# Side-chain replacements in an antibody against 4a-hydroxytetrahydrobiopterin dehydratase

The target was a bacterial 4a-hydroxytetrahydrobiopterin dehydratase. The site addressed by the antibody Fv consisted mainly of strands and adjoining loops.

Target sequence: MEVIPIEQLENYLADMKHWFIEGSSITKNYVFPNFKDAISFVNKIADLAEKENHHPDIKIFNYRNVTISLSTHSAGGVTEKDINFAKSVDSLY

Starting Fv: VH: QVQLKESGPGLVAPSQSLSITCTVSGFSRDFEEDHWVRQPPGKGLEWLGVILDDGETNYNSALMSRVSISKDNSKSQVFLKMKSLQTDDTAMYYCARYVITQEAGVLIIEYWGQGTSVTVSS VL: QAVVTQESALTTSPGETVTLTCRSSTGAVSIEHFPNWVQEKPDHLFTGLIGGISSRVPGVPARFSGSLIGDKAALTITGAQTEDEAIYFCALEDNIQWVFGGGTKLTVL

The predicted pose of the binder on its target:
């Protein structure tokens, strides 16, 4: 899997609402009305991660916010695997 | 379309308490939380606190001993109470509604009331 | 407590592009701060413009856009108009505390 060059990555993100480049990752933050909804979303992502054998960084903070960060560690950056996973995460929301 | 309108006492004596009501009209399918913000004369905005959709509250840590926010969903009203007012509590007071969009989970300061003026003077 | 810093004043001309910035004393502004932009016009007329870095409030003209530039949140007005003369506030959330910047007075001459 090859790292997507920054120019191409920006083109991918043009169609992916609210995903932003942060360092060598792509990141999105989701706000929920309460803690249980945030946890429920995290559990759906966990199921997806096990199924795809691809695991994002997941942070719950301020009890109702979820940040999802994706990169392909073995490649040292964002690959098409990360892009496809990000689209699947958006579908779970 | 959501609209917010504040109603308050106008003039309050020092050391007394302030009560302001925000009346909310209209409907949105997004989740919402209600905030209070004030603007002292010639100064910027100061956040006072929030009441979340589930009734939980969080306050400006510098003011939390004096501020209380509550709501009555049956009347579509949100209440700000402040105690022990002093002259530097003179300000325009606003309710603002923050929206959590269902499509993207983005937090947006979308709706503002017209504000109500409160003067603290003897 | 975080301090949110904005330019105190900027001047532009109709048709020009101008960018306002928003920085935090606690570090780089990120998506976790939920950068929001709010416009104030006379008399104390506040309207939301942008939230979550780049999401426009419904009805806000497309000339308003939001982004992160380096360590700062940014509001860009592409093709400024005379009606854009106003005070612009940035708001950030950090540790369940909302902090507004001091506001930028934009003059359009």
């Amino acid at each position: 899997m090859e790292v997507i060059p920054i120019e191409q990555l920006e083109n991918y993100l043009a169609d992916m609402k609210h995903w932003f480049i942060e360092g060598s990752s792509i990141t999105k933050n989701y706000v929920f009305p309460n803690f249980k909804d945030a946890i429920s979303f995290v559990n759906k992502i966990a199921d997806l991660a096990e199924k795809e054998n691809h695991h994002p960084d997941i942070k719950i903070f301020n009890y109702r916010n979820v940040t999802i960060s994706l990169s392909t560690h073995s490649a040292g950056g964002v690959t098409e695997k990360d892009i496809n996973f990000a689209k699947s995460v958006d579908s779970l929301y | 379309q959501v609209q917010l309108k504040e109603s308050g006492p106008g003039l309050v004596a020092p050391s007394q308490s302030l009560s302001i009501t925000c009346t909310v009209s209209g409907f949105s399918r997004d989740f919402e939380e209600d905030h209070w913000v004030r603007q002292p004369p010639g100064k910027g905005l100061e956040w006072l606190g929030v009441i979340l959709d589930d009734g939980e509250t969080n306050y400006n840590s510098a003011l939390m001993s004096r501020v209380s926010i509550s709501k009555d969903n049956s009347k579509s009203q949100v209440f700000l109470k402040m105690k022990s007012l002093q002259t530097d509590d003179t300000a325009m007071y606003y309710c603002a509604r923050y929206v959590i969009t269902q499509e993207a989970g983005v937090l947006i300061i979308e709706y503002w009331g017209q504000g109500t003026s409160v003067t603290v003077s003897s | 407590q975080a301090v949110v810093t904005q330019e105190s004043a900027l001047t532009t001309s109709p048709g020009e592009t101008v960018t306002l910035t928003c920085r935090s004393s606690t570090g780089a502004v990120s998506i976790e701060h939920f950068p929001n932009w709010v416009q104030e016009k006379p008399d104390h007329l506040f309207t939301g413009l942008i939230g979550g870095i780049s999401s426009r409030v419904p009805g806000v003209p497309a000339r308003f856009s939001g982004s992160l530039i380096g360590d700062k949140a940014a509001l860009t007005i592409t093709g400024a108009q005379t009606e854009d003369e106003a005070i612009y506030f940035c708001a950030l959330e950090d540790n369940i505390q909302w902090v507004f910047g001091g506001g930028t007075k934009l003059t359009v001459l």

All structures and binding outcomes were computed, and none was measured. Antibody residues carry H: (heavy) or L: (light), target residues have no prefix, and numbering is sequential along each chain. Each design was built on the best so far, termed the parent sequence.

## The light chain at Lys59

The first design combined H:V106Y, L:E32V, L:I53M and L:S55I. Originally, H:Val106 and L:Ser55 contacted His18, and L:Ile53 lay against Phe20. L:Glu32 formed a salt bridge with Lys59, touched Phe61 and hydrogen-bonded to Thr67. Relative to the parent sequence, predicted binding deteriorated. No reliable structure emerged to explain why.

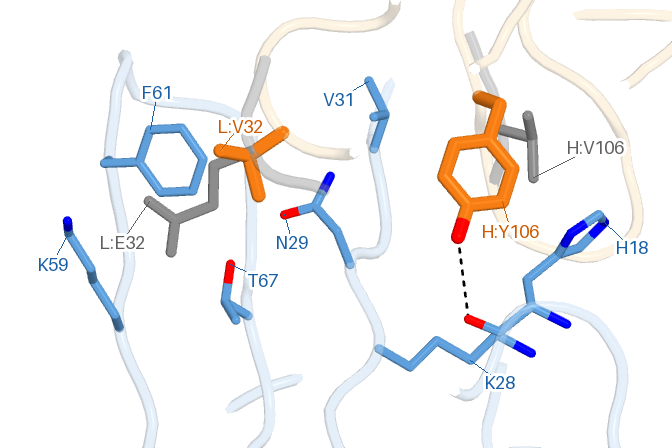
L:E32V and H:V106Y near Lys59 and His18, with old side chains gray, new ones orange and target residues blue. Throughout, dashed lines are the polar contacts of just the one model drawn; the discussion ignores those that don't recur across predictions.

L:E32S shortened the same glutamate, while L:I96A trimmed a side chain touching Asn62 and Tyr63. Computed binding showed essentially no change. The serine retained Phe61, which L:Phe34 now also reached, and the alanine made a backbone hydrogen bond to Asn62, possibly offsetting the lost salt bridge.

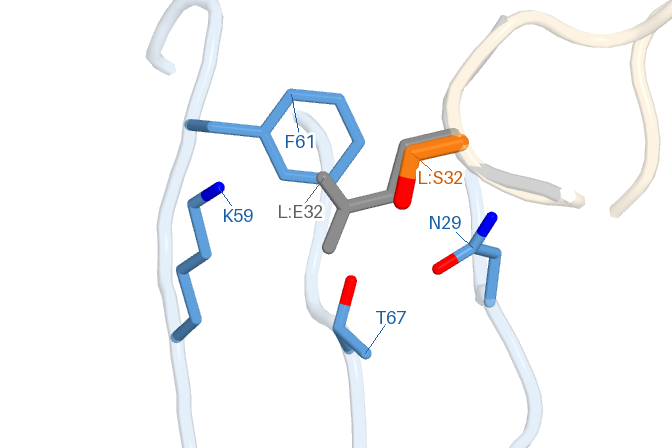
L:E32S beside Lys59, Phe61 and Thr67.

H:E33N and L:E32D altered the salt-bridge partners of Arg64 and Lys59, respectively. Predicted affinity went down. Removing one charge and shortening the other's reach may have been responsible, but the modelled arrangement was too uncertain to tell.

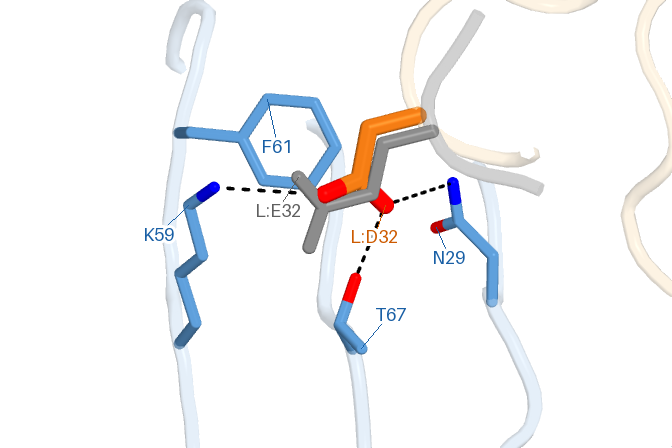
L:E32D beside Lys59, Phe61 and Thr67.

## The heavy chain around His18 and Tyr93

H:T101K and H:Q102K replaced a threonine with a backbone hydrogen bond to Tyr93 and a glutamine that grazed it. According to the prediction, the antibody held the target better, and this design became the parent sequence. H:Lys102 took over the bond and rested against Tyr93, while H:Ile100 gained Pro33 and H:Leu107 gained Arg64. Neither lysine formed a salt bridge, suggesting that the loop had settled more favorably, despite losing a backbone bond to Val31.

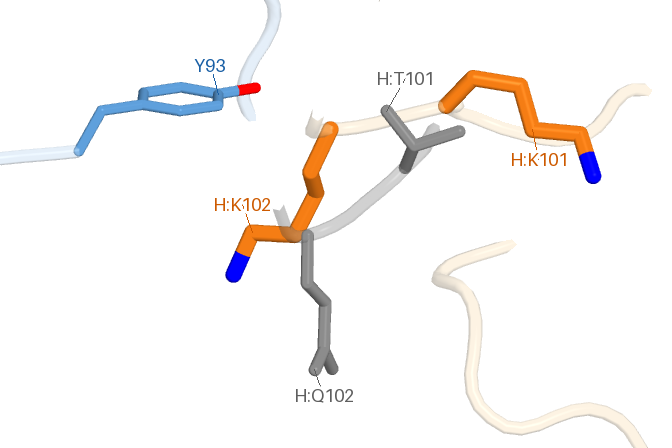
H:T101K and H:Q102K beside Tyr93.

H:F31D replaced a ring lying on Pro33, and H:G105L a glycine whose backbone bonded to Asn29. The effect on predicted binding was neutral. The aspartate retained Pro33 and the leucine reached His18, Lys28, Tyr30 and Tyr93, but losing the H:Lys102 bond and the H:Leu107 contact may have cancelled any gain.

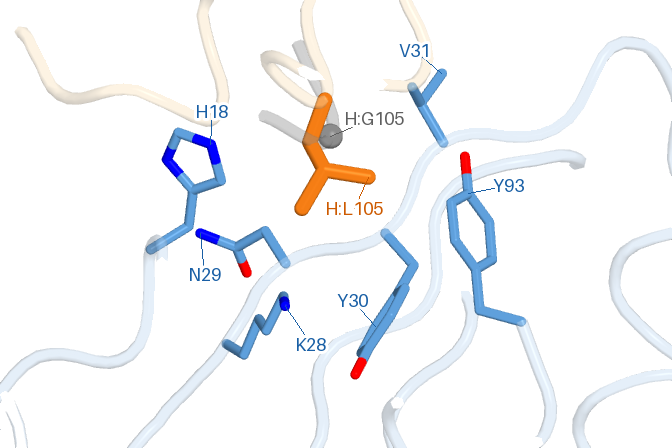
H:G105L among His18, Lys28, Tyr30 and Tyr93.

H:G105L recurred with H:N58H, L:I31T and L:E93Q. H:Asn58 had hydrogen-bonded to Tyr63, while L:Ile31 and L:Glu93 had brushed Asn29 and Asn62, respectively. Predicted affinity rose above that of the parent sequence, and all four replacements were kept. The leucine occupied the same patch, the histidine lay against Tyr63, and the glutamine touched Asn62 and bonded to Tyr63. CDR-H2 also engaged Asn34. Broader coverage probably helped, although no single replacement could be credited.

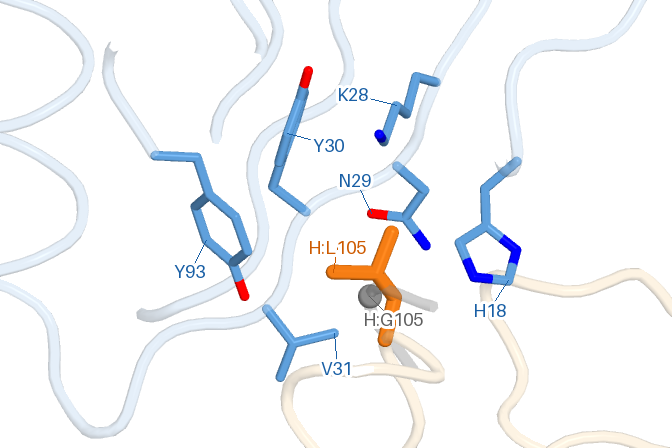
H:G105L with His18, Asn29, Tyr30 and Tyr93.

The next design carried H:E56T, H:E103Y, H:A104R and H:L105T. Besides that leucine, it replaced H:Glu103, which paired with Lys17 and bonded to His18, and two residues in marginal contact. Modelled binding deteriorated. The antibody shifted, and although H:Arg104 gained a backbone bond with Val31 and H:Tyr103 met Tyr93, the smaller H:Thr105 no longer reached Tyr93. Losing the Lys17 salt bridge and the Asn34 hydrogen bond plausibly contributed.

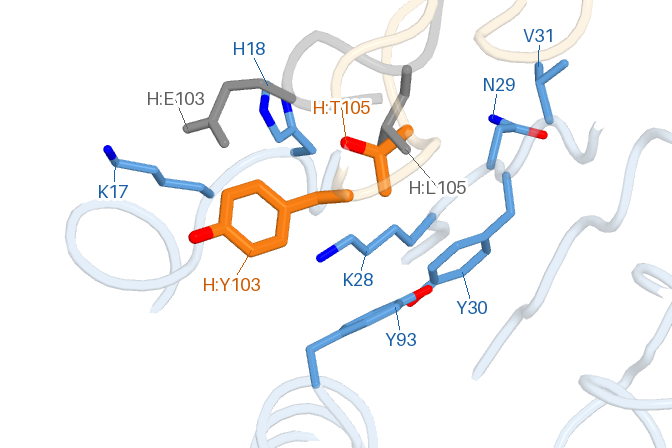
H:L105T and H:E103Y near Lys17, His18 and Tyr93.

## Both chains around Asn62, Tyr63 and Arg64

H:V106E, H:L107I and L:F34P replaced a valine grazing Val31, a leucine against Arg64 and a ring covering Val31 and Asn65. The computed outcome was a decline in binding. The proline made no lasting contact, the isoleucine scarcely reached Arg64, and L:Glu32 lost Thr67, suggesting a looser fit.

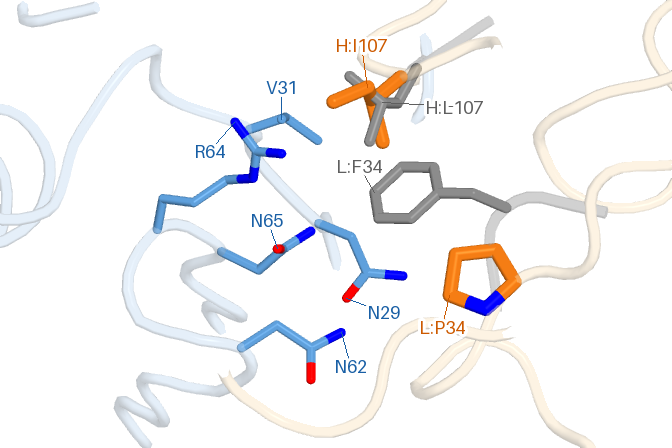
L:F34P and H:L107I near Val31, Arg64 and Asn65.

H:F31D, L:S30T, L:E32G and L:Q93E changed the partners of Pro33, Lys59 and Tyr63, along with a noncontacting serine. Predicted affinity stayed flat. Contact with Pro33 and Asn62 survived, but the Lys59 salt bridge and the hydrogen bonds to Thr67 and Tyr63 disappeared. The contacts did not explain this tolerance.

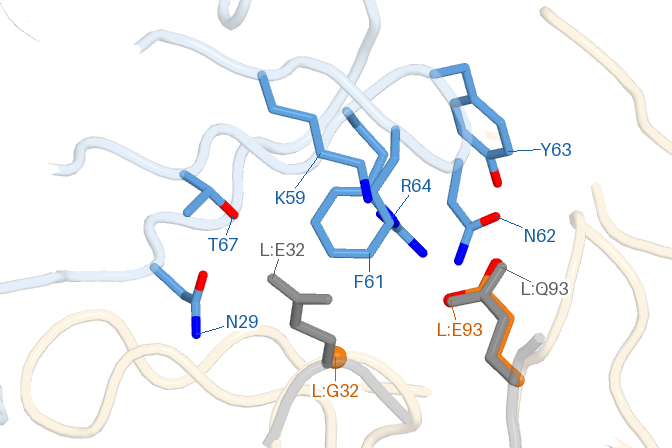
L:E32G and L:Q93E near Lys59, Asn62 and Tyr63.

H:R29P, L:F34Q and L:I96S replaced a noncontacting arginine, the ring over Val31 and Asn65, and an isoleucine engaging Asn62 and Tyr63. The antibody was predicted to hold the target better, and these replacements were carried forward. The serine preserved the isoleucine's contacts, the glutamine touched only lightly, and H:Glu56 gained a hydrogen bond to the Phe35 backbone. That bond, or stiffening of CDR-H1 by proline, may have helped.

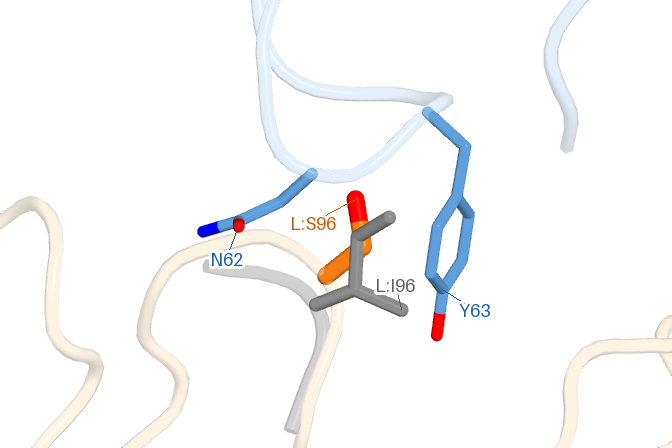
L:I96S beside Asn62 and Tyr63.

H:V50I and H:L52F enlarged a valine skimming Tyr63 and a leucine against Asn34 and Tyr63. The effect on predicted binding was detrimental. The phenylalanine met Tyr63 and Arg64, while the H:Glu56 bond to Phe35 and the L:Gln93 bond to Tyr63 vanished, perhaps because the added bulk displaced its neighbors.

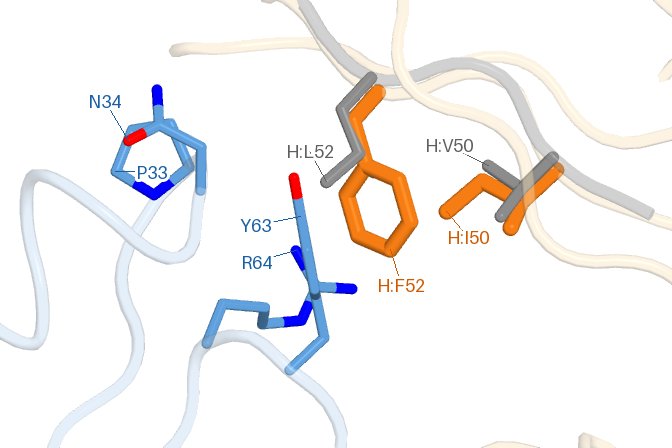
H:L52F and H:V50I near Asn34, Tyr63 and Arg64.

H:E56S, H:E103Q, H:L107I and L:Q93W altered hydrogen-bond partners of Phe35, His18 and Tyr63, and the leucine on Arg64. Expected affinity sank below that of the parent sequence. The tryptophan spread from Asn62 to Asn65, but this apparently could not repay the loss of those bonds and of the L:Glu32 links to Lys59 and Thr67.

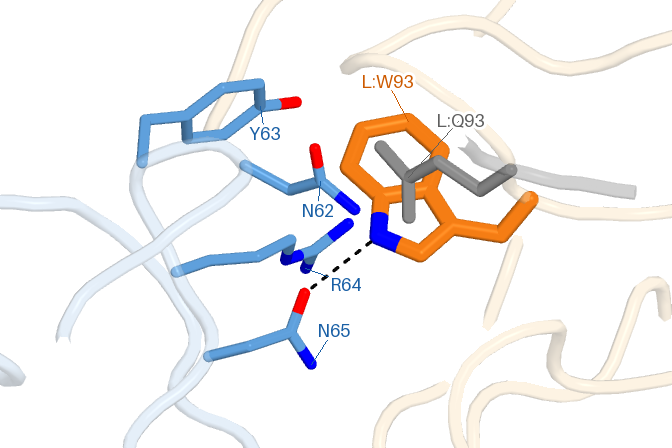
L:Q93W with Asn62, Tyr63, Arg64 and Asn65.

## The strand face and the Asn34 loop

H:E32P, H:A104L and L:E32G replaced a noncontacting glutamate, an alanine grazing His18 and the partner of Lys59. Relative to the parent sequence, computed binding deteriorated. The leucine still only grazed His18, and the glycine made a backbone bond to Asn62. Because L:E32G had been tolerated earlier, the accompanying replacements or the changed parent sequence probably mattered.

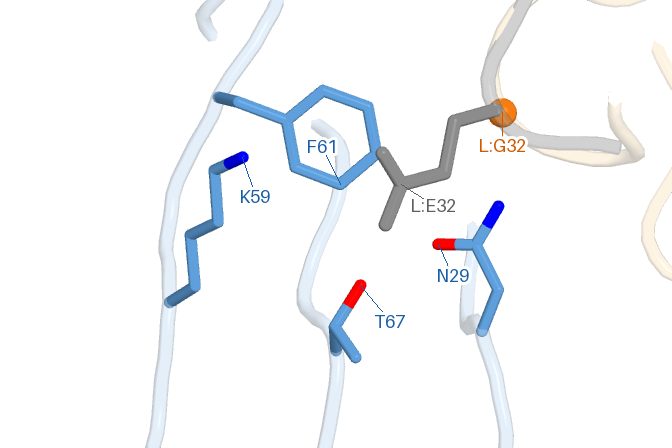
L:E32G beside Lys59, Phe61 and Thr67.

H:D53P and H:L107Y replaced the aspartate bonded to Asn34 and the leucine on Arg64. The predicted outcome was weaker binding. The tyrosine added hydrogen bonds to Asn65 and the Phe32 backbone, but those to Asn34, Phe35 and Tyr63 were lost. Proline could not reproduce the aspartate's bond and may have distorted CDR-H2.

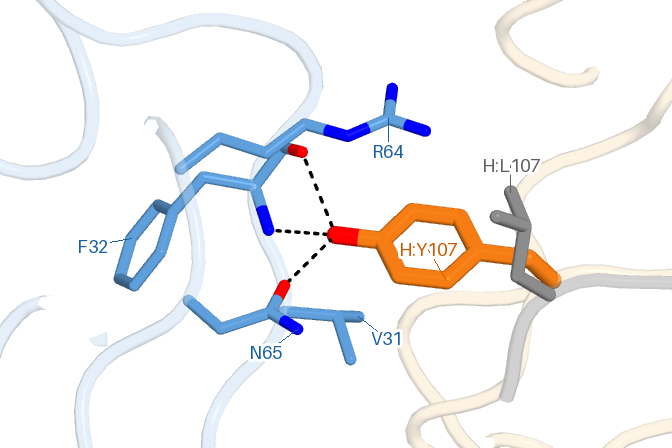
H:L107Y among Val31, Phe32, Arg64 and Asn65.

H:F31Y, H:I100V and L:S55N changed the ring on Pro33, an isoleucine against Val31 and Pro33, and a serine by then out of contact. Modelled affinity remained about level. The tyrosine retained Pro33, and a restored H:Lys102 bond to Tyr93 perhaps balanced the valine's lighter contact.

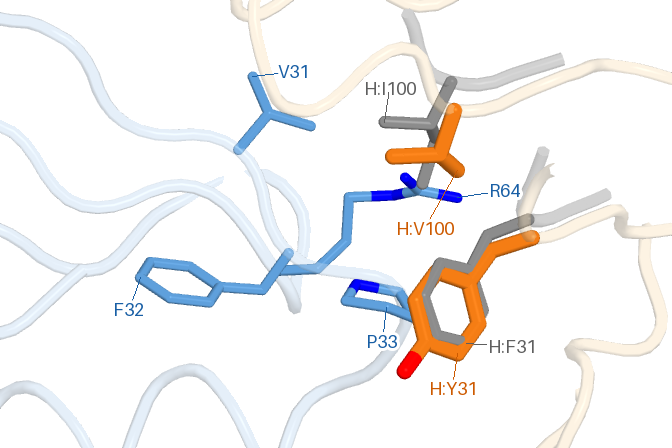
H:I100V and H:F31Y near Val31 and Pro33.

H:F31D, L:T31I, L:E32G and L:D94Y altered the partners of Pro33 and Lys59, a threonine now hydrogen-bonded to Asn29, and an aspartate brushing Asn62. According to the prediction, the antibody held the target far less well. The isoleucine touched Asn29 without bonding, and the heavy chain lost its Asn34 and Phe35 bonds and the H:Leu107 contact. Since H:F31D and L:E32G had been tolerated together, the damage probably depended on the wider combination.

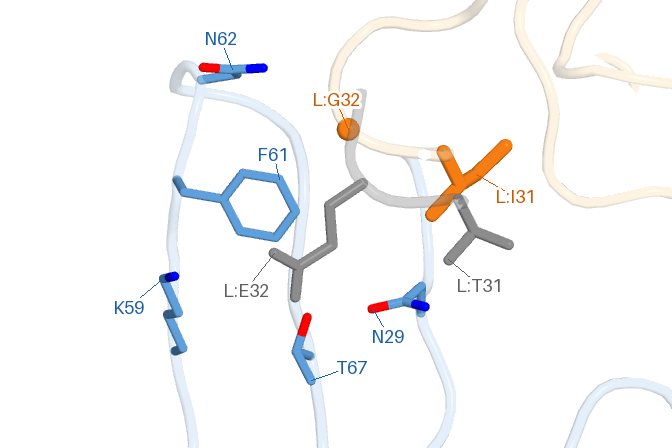
L:E32G and L:T31I near Asn29, Lys59 and Asn62.

H:D53Y, H:I108E, L:E32R and L:P35V replaced the acidic partners of Asn34 and Lys59 and two noncontacting residues. The effect on computed binding was strongly detrimental. The arginine brought positive charge close to Lys59, and the tyrosine merely grazed Pro33. Repulsion and loss of the Phe35 bond were likely contributors.

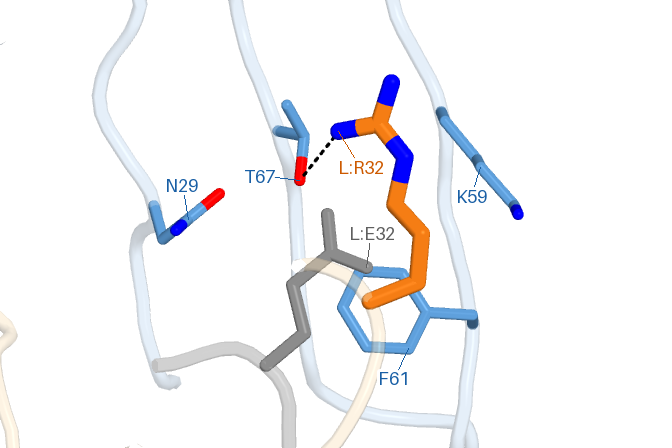
L:E32R beside Lys59, Phe61 and Thr67.

H:V50L, H:D54Y, H:L107F and L:W98M changed two residues skimming Tyr63, an aspartate against Asn34 and the leucine on Arg64. Predicted affinity sank far below that of the parent sequence. The new rings retained Asn34 and Arg64, yet CDR-H2 lost its Asn34 and Phe35 hydrogen bonds and H:Leu52 left Tyr63, suggesting crowding.

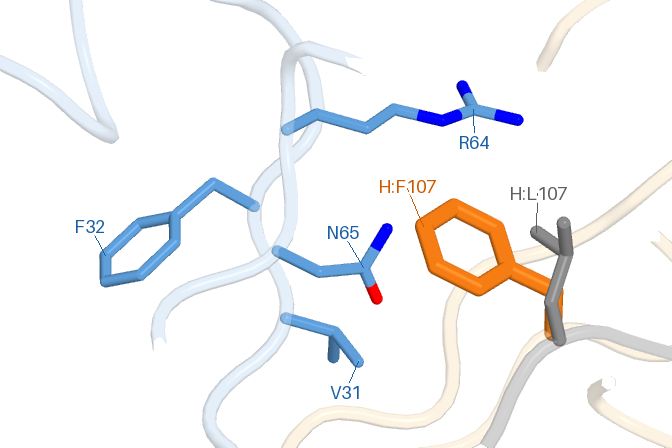
H:L107F among Val31, Phe32, Arg64 and Asn65.

## The interface as a whole

The best design was the tenth, carrying H:R29P, H:N58H, H:T101K, H:Q102K, H:G105L, L:I31T, L:F34Q, L:E93Q and L:I96S. It was predicted to bind far better than the starting Fv, and its interface was modelled with moderate confidence.

Final Fv: VH: QVQLKESGPGLVAPSQSLSITCTVSGFSPDFEEDHWVRQPPGKGLEWLGVILDDGETHYNSALMSRVSISKDNSKSQVFLKMKSLQTDDTAMYYCARYVIKKEALVLIIEYWGQGTSVTVSS VL: QAVVTQESALTTSPGETVTLTCRSSTGAVSTEHQPNWVQEKPDHLFTGLIGGISSRVPGVPARFSGSLIGDKAALTITGAQTEDEAIYFCALQDNSQWVFGGGTKLTVL

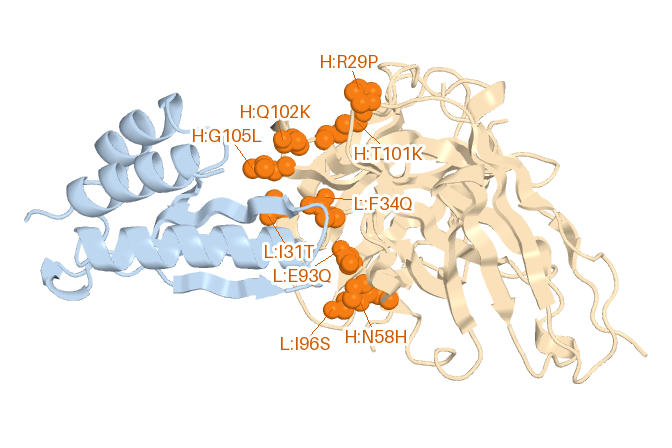
The final complex, with the target pale blue, the antibody pale orange and side chains differing from the start as orange spheres.

The predictions favored aliphatic packing combined with compact polar partners, although grouped replacements left individual contributions uncertain. H:Leu105 covered His18, Lys28, Tyr30 and Tyr93, while H:Leu107 and the acidic H:Glu33 met Arg64. H:Leu52, H:His58 and L:Gln93 surrounded Tyr63, and a small residue sufficed at L:Ser96. H:Asp53, H:Glu56 and L:Thr31 supplied hydrogen bonds to Asn34, the Phe35 backbone and Asn29, respectively. L:Glu32 suited Lys59, though it was sometimes dispensable.

The predictions disfavored designs with positive charge beside Lys59, or with aromatic rings replacing H:Leu52, H:Asp53, H:Asp54, H:Leu107 or L:Gln93. Extra local contact from such rings repeatedly coincided with the loss of existing hydrogen bonds, particularly those of CDR-H2.